The target is a bacterial protein with a leucine-rich repeat domain, and the binder is an antibody Fv made of VH and VL chains.

Target: MIKLRNNRISKILGLSKLKDLATLTLSDNEISKIEGLGALTNLKSLVLDGNKITKIEGLGNLSNLNKLQLNNNNITEIKGLENSTELKILTLGGNPINPNLIEKLGGLDDKGYAYDPQKFVNYCR

Starting design: VH: EVQLVESGGGLVQPGGSLRLSCAASGFSDFAISSHWVRQAPGKGLEWVASIDLNTDRTSYADSVKGRFTISADTSKNTAYLQMNSLRAEDTAVYYCAREEFDFSPPSGGYDSRFYWGQGTLVTVSS VL: DIQMTQSPSSLSASVGDRVTITCRASQSIDKYFAWYQQKPGKAPKLLIYSISILQSGVPSRFSGSRSGTDFTLTISSLQPEDFATYYCQQYNYGLTFGQGTKVEIK

Predicted complex (target, then binder):
């Protein structure tokens, strides 16, 4: 488990050797791009709330991911989730995504949790 | 299954301090938050403090702001409540509660529920 | 702050009666609503979470429902072990509890 909350981190670096890492929390930083995670194939939980992320990307090798939290970023499109077939928890609240698309995919609750994360995953295929 | 055990309660004089602990067993990657809820004798349940176990963001009831501090140590699977400048009105049974995601049917996996400890009594008296 | 107004504050009923307890939220709380049972000297026991999901081990005579911001706990046939105080809880924005409803046997 690695937690680096509120540390003004702008880039995800130096994690490629931690191949057994299951949980990564980088909430409340200044990250704009999801990158540097490709070696973390055992990752189950990724928390990136409160960053500056614009695209859901860089998750293709994370097929064991069950939790992805992306509240309060700058994401505009639902893409990049197609390999997240084990995803059980997804947050996307506070992102500039088309509200009609969000509703079509089952919606988000008041805390930004997707009611049906797999609808978002399947949309990306 | 998550089990919670509070400790650290006792008798203390006004103005004194106590530190409560909430040890959790059955650690889960799906923990959301830890909370302290108190119940004065003959009264209802009153929320005291919360900590988000993923982001470490904290919040407090107005009645305890500036006097109480909630914290968590994930390496020990334990939450804490540091209580300073205690007053007679702080006398209560203090419960810890832990919110976790629920993946069992009929839940779709995004629901959450609370587990509670047995409580620890704090008495503030001269 | 979200307020949870619970009613009635107490009630008396006989074994076998249908009992209804209500709780009104001062604003929308989505599904983040639970019912608890508490007996003297014991911690609160979770009965229902997410409005209507029955906690494992809780008898099926307990049920929960919502209409708008009004939430209802129903005990379809009251049993002697159901003597307790019942609390509602919202957990959408912090935690807020209703004042409690004491259920007494006639």

The site spans the target's strands and neighboring loops. VH meets a charged region around K3, R5, D28 and K67 and a more hydrophobic patch around I89 and Y113, while VL faces the loop carrying D109, D110 and K111. Antibody residues are marked VH or VL and numbered sequentially along each chain; unmarked residues are the target's.

Nothing here was measured: all structures and outcomes are computed predictions. Each design is built on and compared with the best so far, the working design, and its mutations are kept only if it ranks better.

What does VH D29T + N54D do? VH D29 only grazes K67, while VH N54 hydrogen-bonds to it.

Result: The design ranks better and becomes the working design. VH T29 still grazes K67, but VH D54 forms a salt bridge with it and rests against V47. Pairing a carboxylate with the lysine is the likely gain, though neither mutation is tested alone.

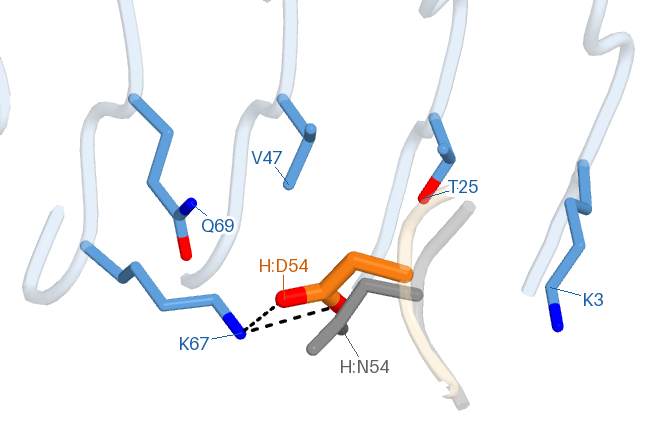
VH N54D near V47 and K67, with the old side chain gray, the new one orange and target residues blue. In every panel, a dashed line is a polar contact in that particular model; the description keeps to bonds found in a majority of the models.

How does VH F101L + VL D30E fare? VH F101 lies against I89 and Y113. VL D30 hydrogen-bonds to Y115 and the backbone of D110, despite the negative charges of D109 and D110 nearby.

Result: It ranks far worse, and no reliable binding pose emerges. Both mutations look conservative, but losing the ring or lengthening the acid could spoil a close fit.

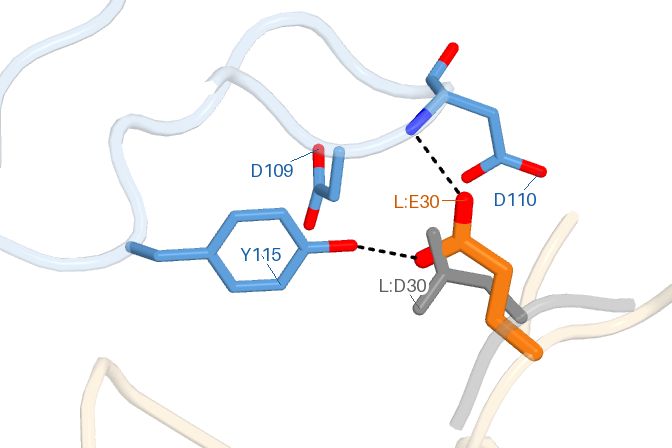
VL D30E beside D109, D110 and Y115.

What about VH S107Y + VL K31R? Neither original residue makes lasting contact with the target.

Result: Predicted binding is tighter, and both mutations join the working design. VH Y107 makes no lasting contact either, but VL R31 forms a salt bridge with D109 and leans on Y115, while VH T55 loosens its contact with S27. Arginine's broad, flat tip suits an acid beside an aromatic ring, making it the likelier contributor.

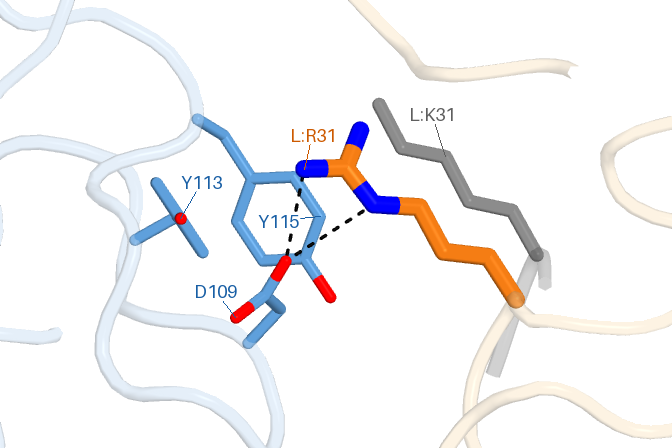
VL K31R with D109, Y113 and Y115.

What happens with VH D56E + VL Y32R? VH D56 has a salt bridge to K3. VL Y32 hydrogen-bonds to D109 and sits against both D109 and K111.

Result: This design ranks worse. VH E56 keeps the bridge and VL R32 makes one with D109, but the arginine also lies close to the positive K111, and VL Y91 loses its backbone hydrogen bond to that lysine. A neutral tyrosine may be better suited to a spot between opposite charges.

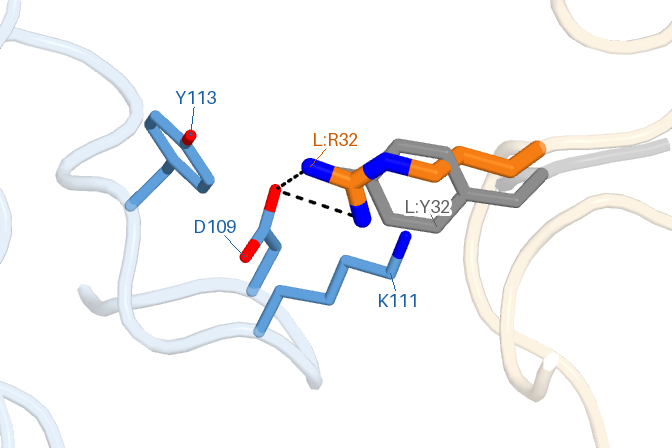
VL Y32R with D109, K111 and Y113.

Where does VH D54S + T55E lead? VH D54 contacts V47 and pairs with K67, while VH T55 only brushes R5, T25, S27 and V47.

Result: Binding is predicted to be much weaker. VH S54 cannot keep the salt bridge, and VH E55 hydrogen-bonds to S27 but sits near the acidic D49. Moving the negative charge along by one residue seems to trade attraction for repulsion.

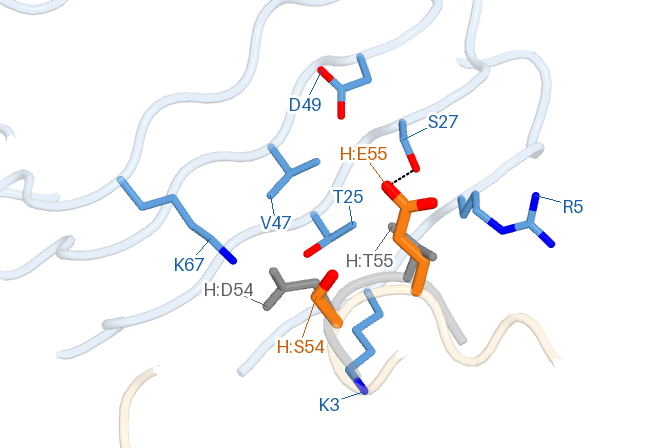
VH D54S + T55E among V47, K67, S27 and D49.

What is the effect of VL R31G + N92W? VL R31 engages D109 and Y115, and VL N92 hydrogen-bonds to D110.

Result: The design ranks far worse, with no dependable pose. Glycine has no side chain to reach D109, and tryptophan may be too bulky beside D110; either could unsettle the hold on this loop.

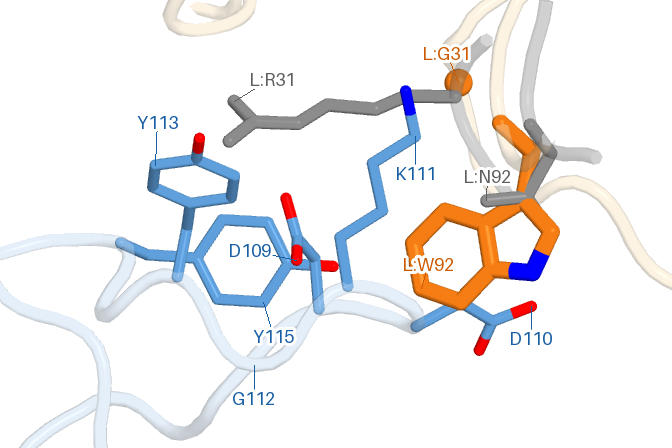
VL R31G + N92W, laid onto the earlier design's pose, near D109, D110 and Y115.

And VL R31K + Y91R? VL R31 bridges to D109 and touches Y115, while VL Y91 hydrogen-bonds to K111 through its backbone.

Result: Much weaker binding is predicted. VL R91 keeps the backbone bond, but VL K31 makes no stable contact, and VH Y110 leaves A114 and P117 to hydrogen-bond with D109. Lysine apparently fails to replace arginine, though the added positive charge near K111 may also hurt.

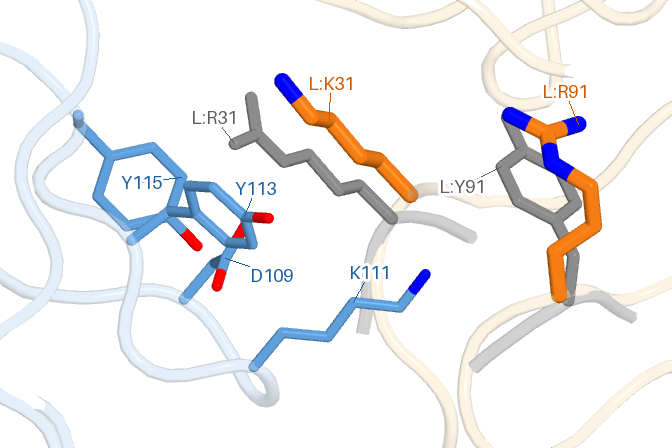
VL R31K + Y91R with D109, K111 and Y115.

How does VH L53P + Y110F compare? The backbone of VH L53 hydrogen-bonds to K3. VH Y110 nestles against Y113, A114 and P117 and hydrogen-bonds to the backbone of A114.

Result: It ranks worse. VH P53 preserves the bond to K3, whereas VH F110 retains only the contact with Y113. The tyrosine hydroxyl probably holds the ring in place, although proline could carry its own cost.

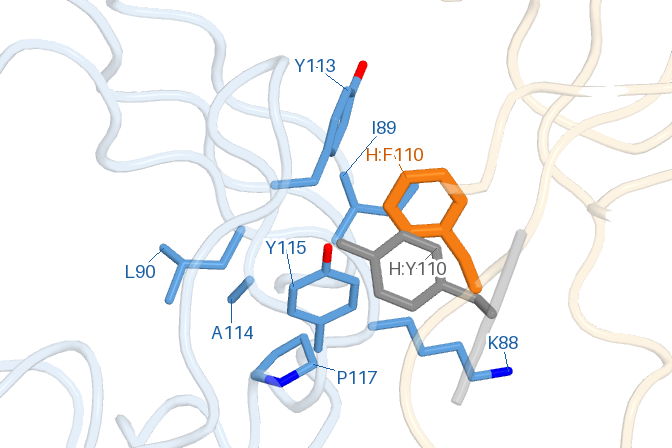
VH Y110F near Y113, A114 and P117.

What comes of VH F101I + VL R31K? VH F101 spans I89 and Y113, and VL R31 spans D109 and Y115.

Result: The pair ranks far worse. VH I101 keeps only I89, and VL K31 only Y115. VH Y110 again loses A114 and P117, and a new salt bridge from VH E99 to K111 does not compensate. Matching hydrophobicity or charge seems insufficient without the original shape.

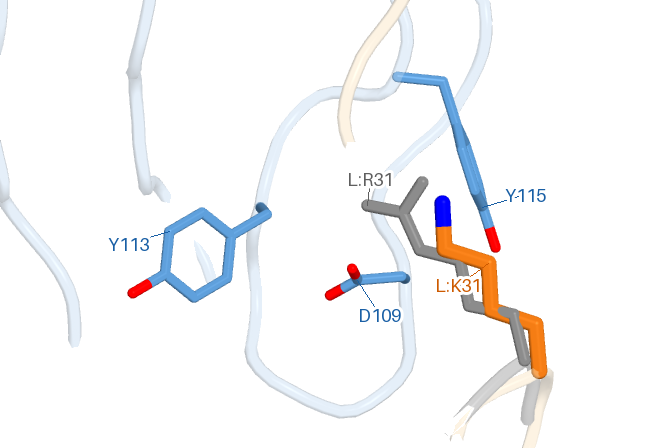
VL R31K beside D109, Y113 and Y115.

What does the target make of VH F30L + F103N? VH F30 rests on N66 and I89, and VH F103 on K88 and I89.

Result: This design is predicted to bind much more weakly. VH L30 just skims N66, VH N103 just skims K88, and VH Y110 slips off A114 and P117. Both replacements lose I89, suggesting that large rings are useful for covering this hydrophobic side chain.

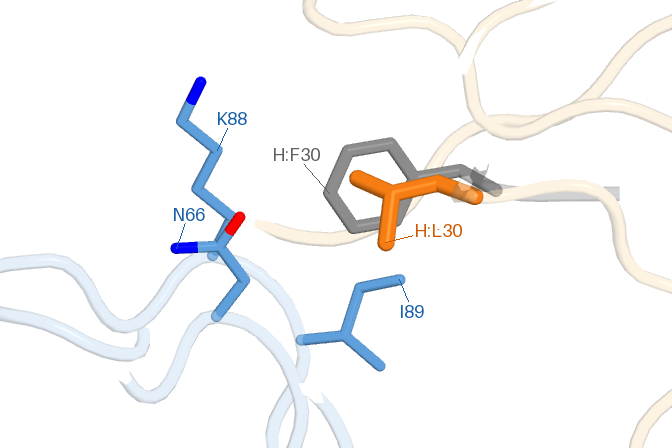
VH F30L with N66, K88 and I89.

How about VL D30S + N92L? VL D30 hydrogen-bonds to Y115 and the D110 backbone, and VL N92 also bonds to D110.

Result: It ranks far worse and finds no convincing pose. Serine removes a negative charge near D110, but may be too short to keep the aspartate's bonds, and leucine's side chain cannot hydrogen-bond at all.

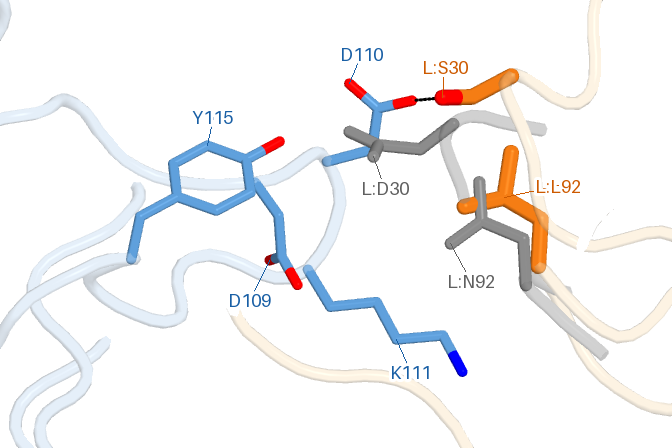
VL D30S + N92L near D109, D110 and Y115.

What follows from VH L53K + R57S? VH L53 bonds to K3 through its backbone. VH R57 forms a salt bridge with D28 and lies against R5, despite their like charges.

Result: Predicted binding weakens. VH K53 keeps the backbone bond, while VH S57 loses D28 and hardly reaches R5. The bridge may be worth more than the repulsion it brings, though the new lysine also adds positive charge near K3.

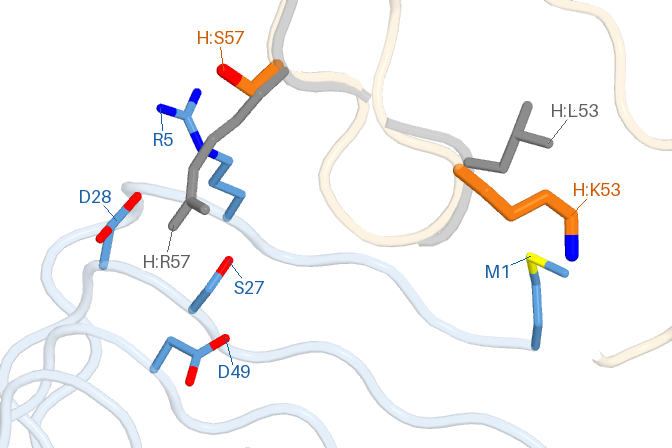
VH L53K + R57S with R5, S27 and D28.

What happens with VH F30A + VL Y32E? VH F30 covers N66 and I89, and VL Y32 lies along D109 and K111, hydrogen-bonding to the aspartate.

Result: The design ranks far worse, and its pose is uncertain. Alanine likely leaves I89 less covered, while glutamate would put a negative charge beside D109.

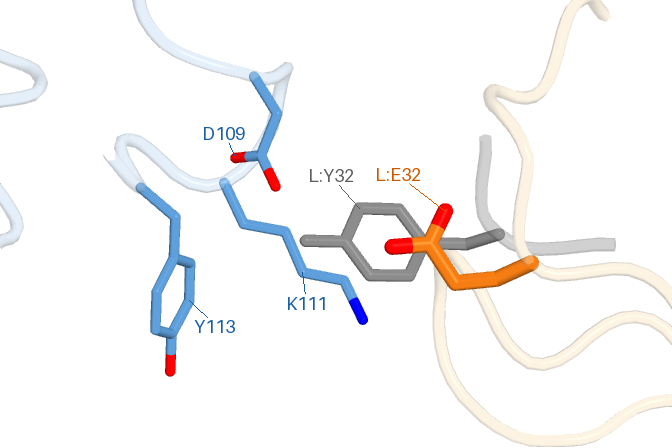
VL Y32E with D109, K111 and Y113.

How does VH D54I + VL Y32H turn out? VH D54 touches V47 and bridges to K67, and VL Y32 contacts D109 and K111.

Result: Predicted binding is much weaker, with no trustworthy pose. Isoleucine might suit V47 but cannot pair with K67, and histidine may not reach as far as tyrosine's hydroxyl.

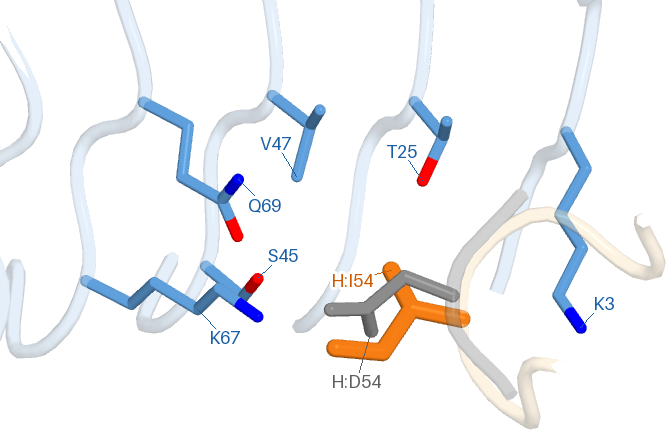
VH D54I near T25, V47 and K67.

What about VH L53V + T55V? VH L53 makes its backbone bond to K3, and VH T55 lightly touches R5, T25, S27 and V47.

Result: This pair ranks far worse. VH V53 loses K3, VH V55 only grazes S27, and VH Y110 loses A114 and P117. Since proline and lysine both kept the K3 bond, a shift of the loop is plausible, but the contacts do not reveal its cause.

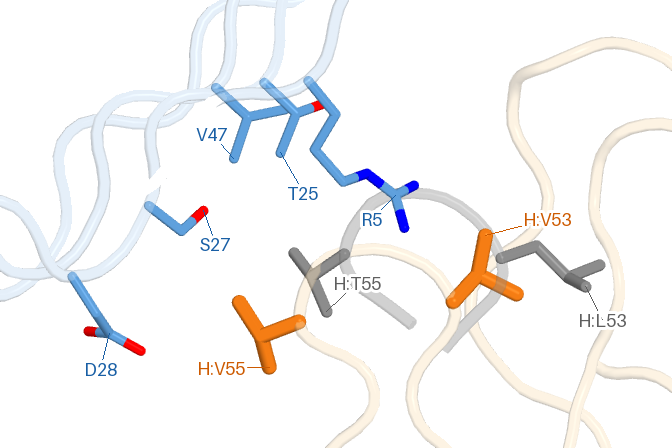
VH L53V + T55V with R5, T25 and S27.

Where does VL D30I + R31S land? Between them, VL D30 and VL R31 hold D109, D110 and Y115.

Result: It ranks far worse, and the antibody has no well-defined placement. A nonpolar side chain and a short one probably cannot sustain the hydrogen bonds and salt bridge to this loop.

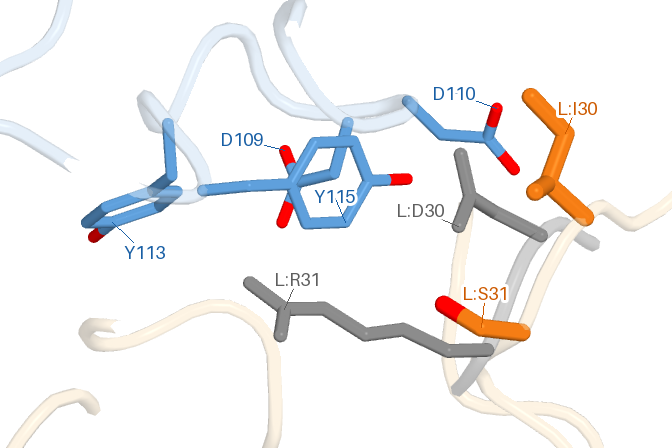
VL D30I + R31S beside D109, D110 and Y115.

What does VH F30I + T55V do? VH F30 sits on N66 and I89, while VH T55 makes only glancing contacts around S27.

Result: The design is predicted to bind more weakly. VH I30 gives up N66 and I89 and merely brushes K67. VH V55 settles against R5, but VH R57 loses its own packing there and VH D54 leaves V47. As with leucine and alanine, the missing ring at VH position 30 is a plausible cause.

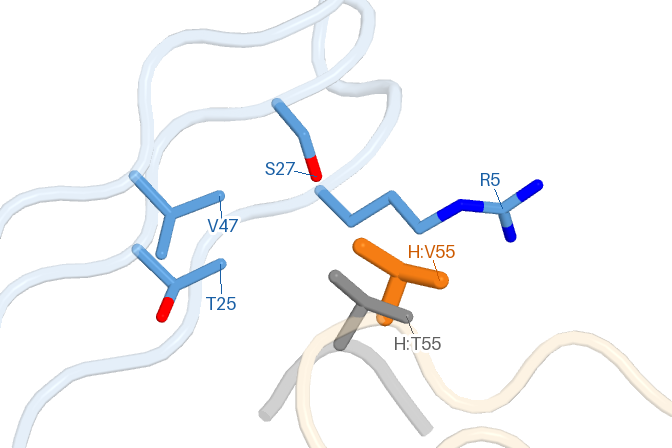
VH T55V with R5, T25, S27 and V47.

The best design overall carries VH D29T + N54D + S107Y and VL K31R. It ranks far better than the start, and its predicted interface is moderately confident.

Final design: VH: EVQLVESGGGLVQPGGSLRLSCAASGFSTFAISSHWVRQAPGKGLEWVASIDLDTDRTSYADSVKGRFTISADTSKNTAYLQMNSLRAEDTAVYYCAREEFDFSPPYGGYDSRFYWGQGTLVTVSS VL: DIQMTQSPSSLSASVGDRVTITCRASQSIDRYFAWYQQKPGKAPKLLIYSISILQSGVPSRFSGSRSGTDFTLTISSLQPEDFATYYCQQYNYGLTFGQGTKVEIK

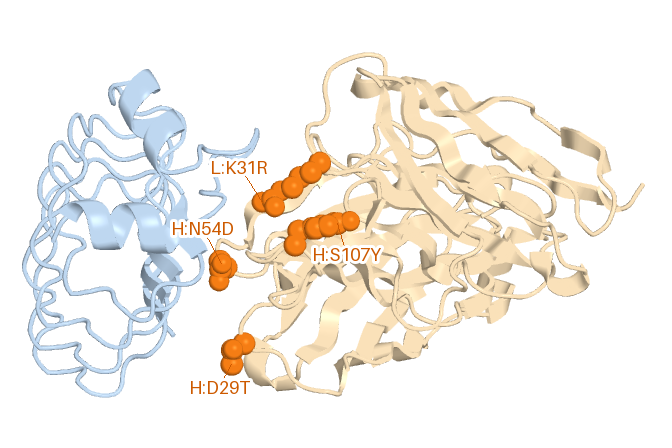
The whole final complex, with the target pale blue, the binder pale orange and side chains that differ from the start as orange spheres.

So what does this target want? Mutations came in pairs, so individual preferences are inferences. In VH, the predictions favor well-placed charges: D54 for the target's K67, an acid at position 56 for K3, and R57 for D28, with the backbone of L53 also bonding to K3. They favor aromatic rings at VH F30, F101 and F103 around I89, and tyrosine at VH position 110 to reach the backbone of A114.

In VL, they favor a close polar fit to the loop from D109 to Y115: a short acid at position 30, arginine at 31, tyrosine at 32 and asparagine at 92, with the backbone of VL Y91 holding K111.

The predictions argue against shrinking the aromatic residues, stripping out hydrogen-bonding groups, and adding an acid near D49 or a base near K111. Even swaps that look conservative, such as arginine to lysine or tyrosine to phenylalanine, can lose the modelled contacts that carry this interface.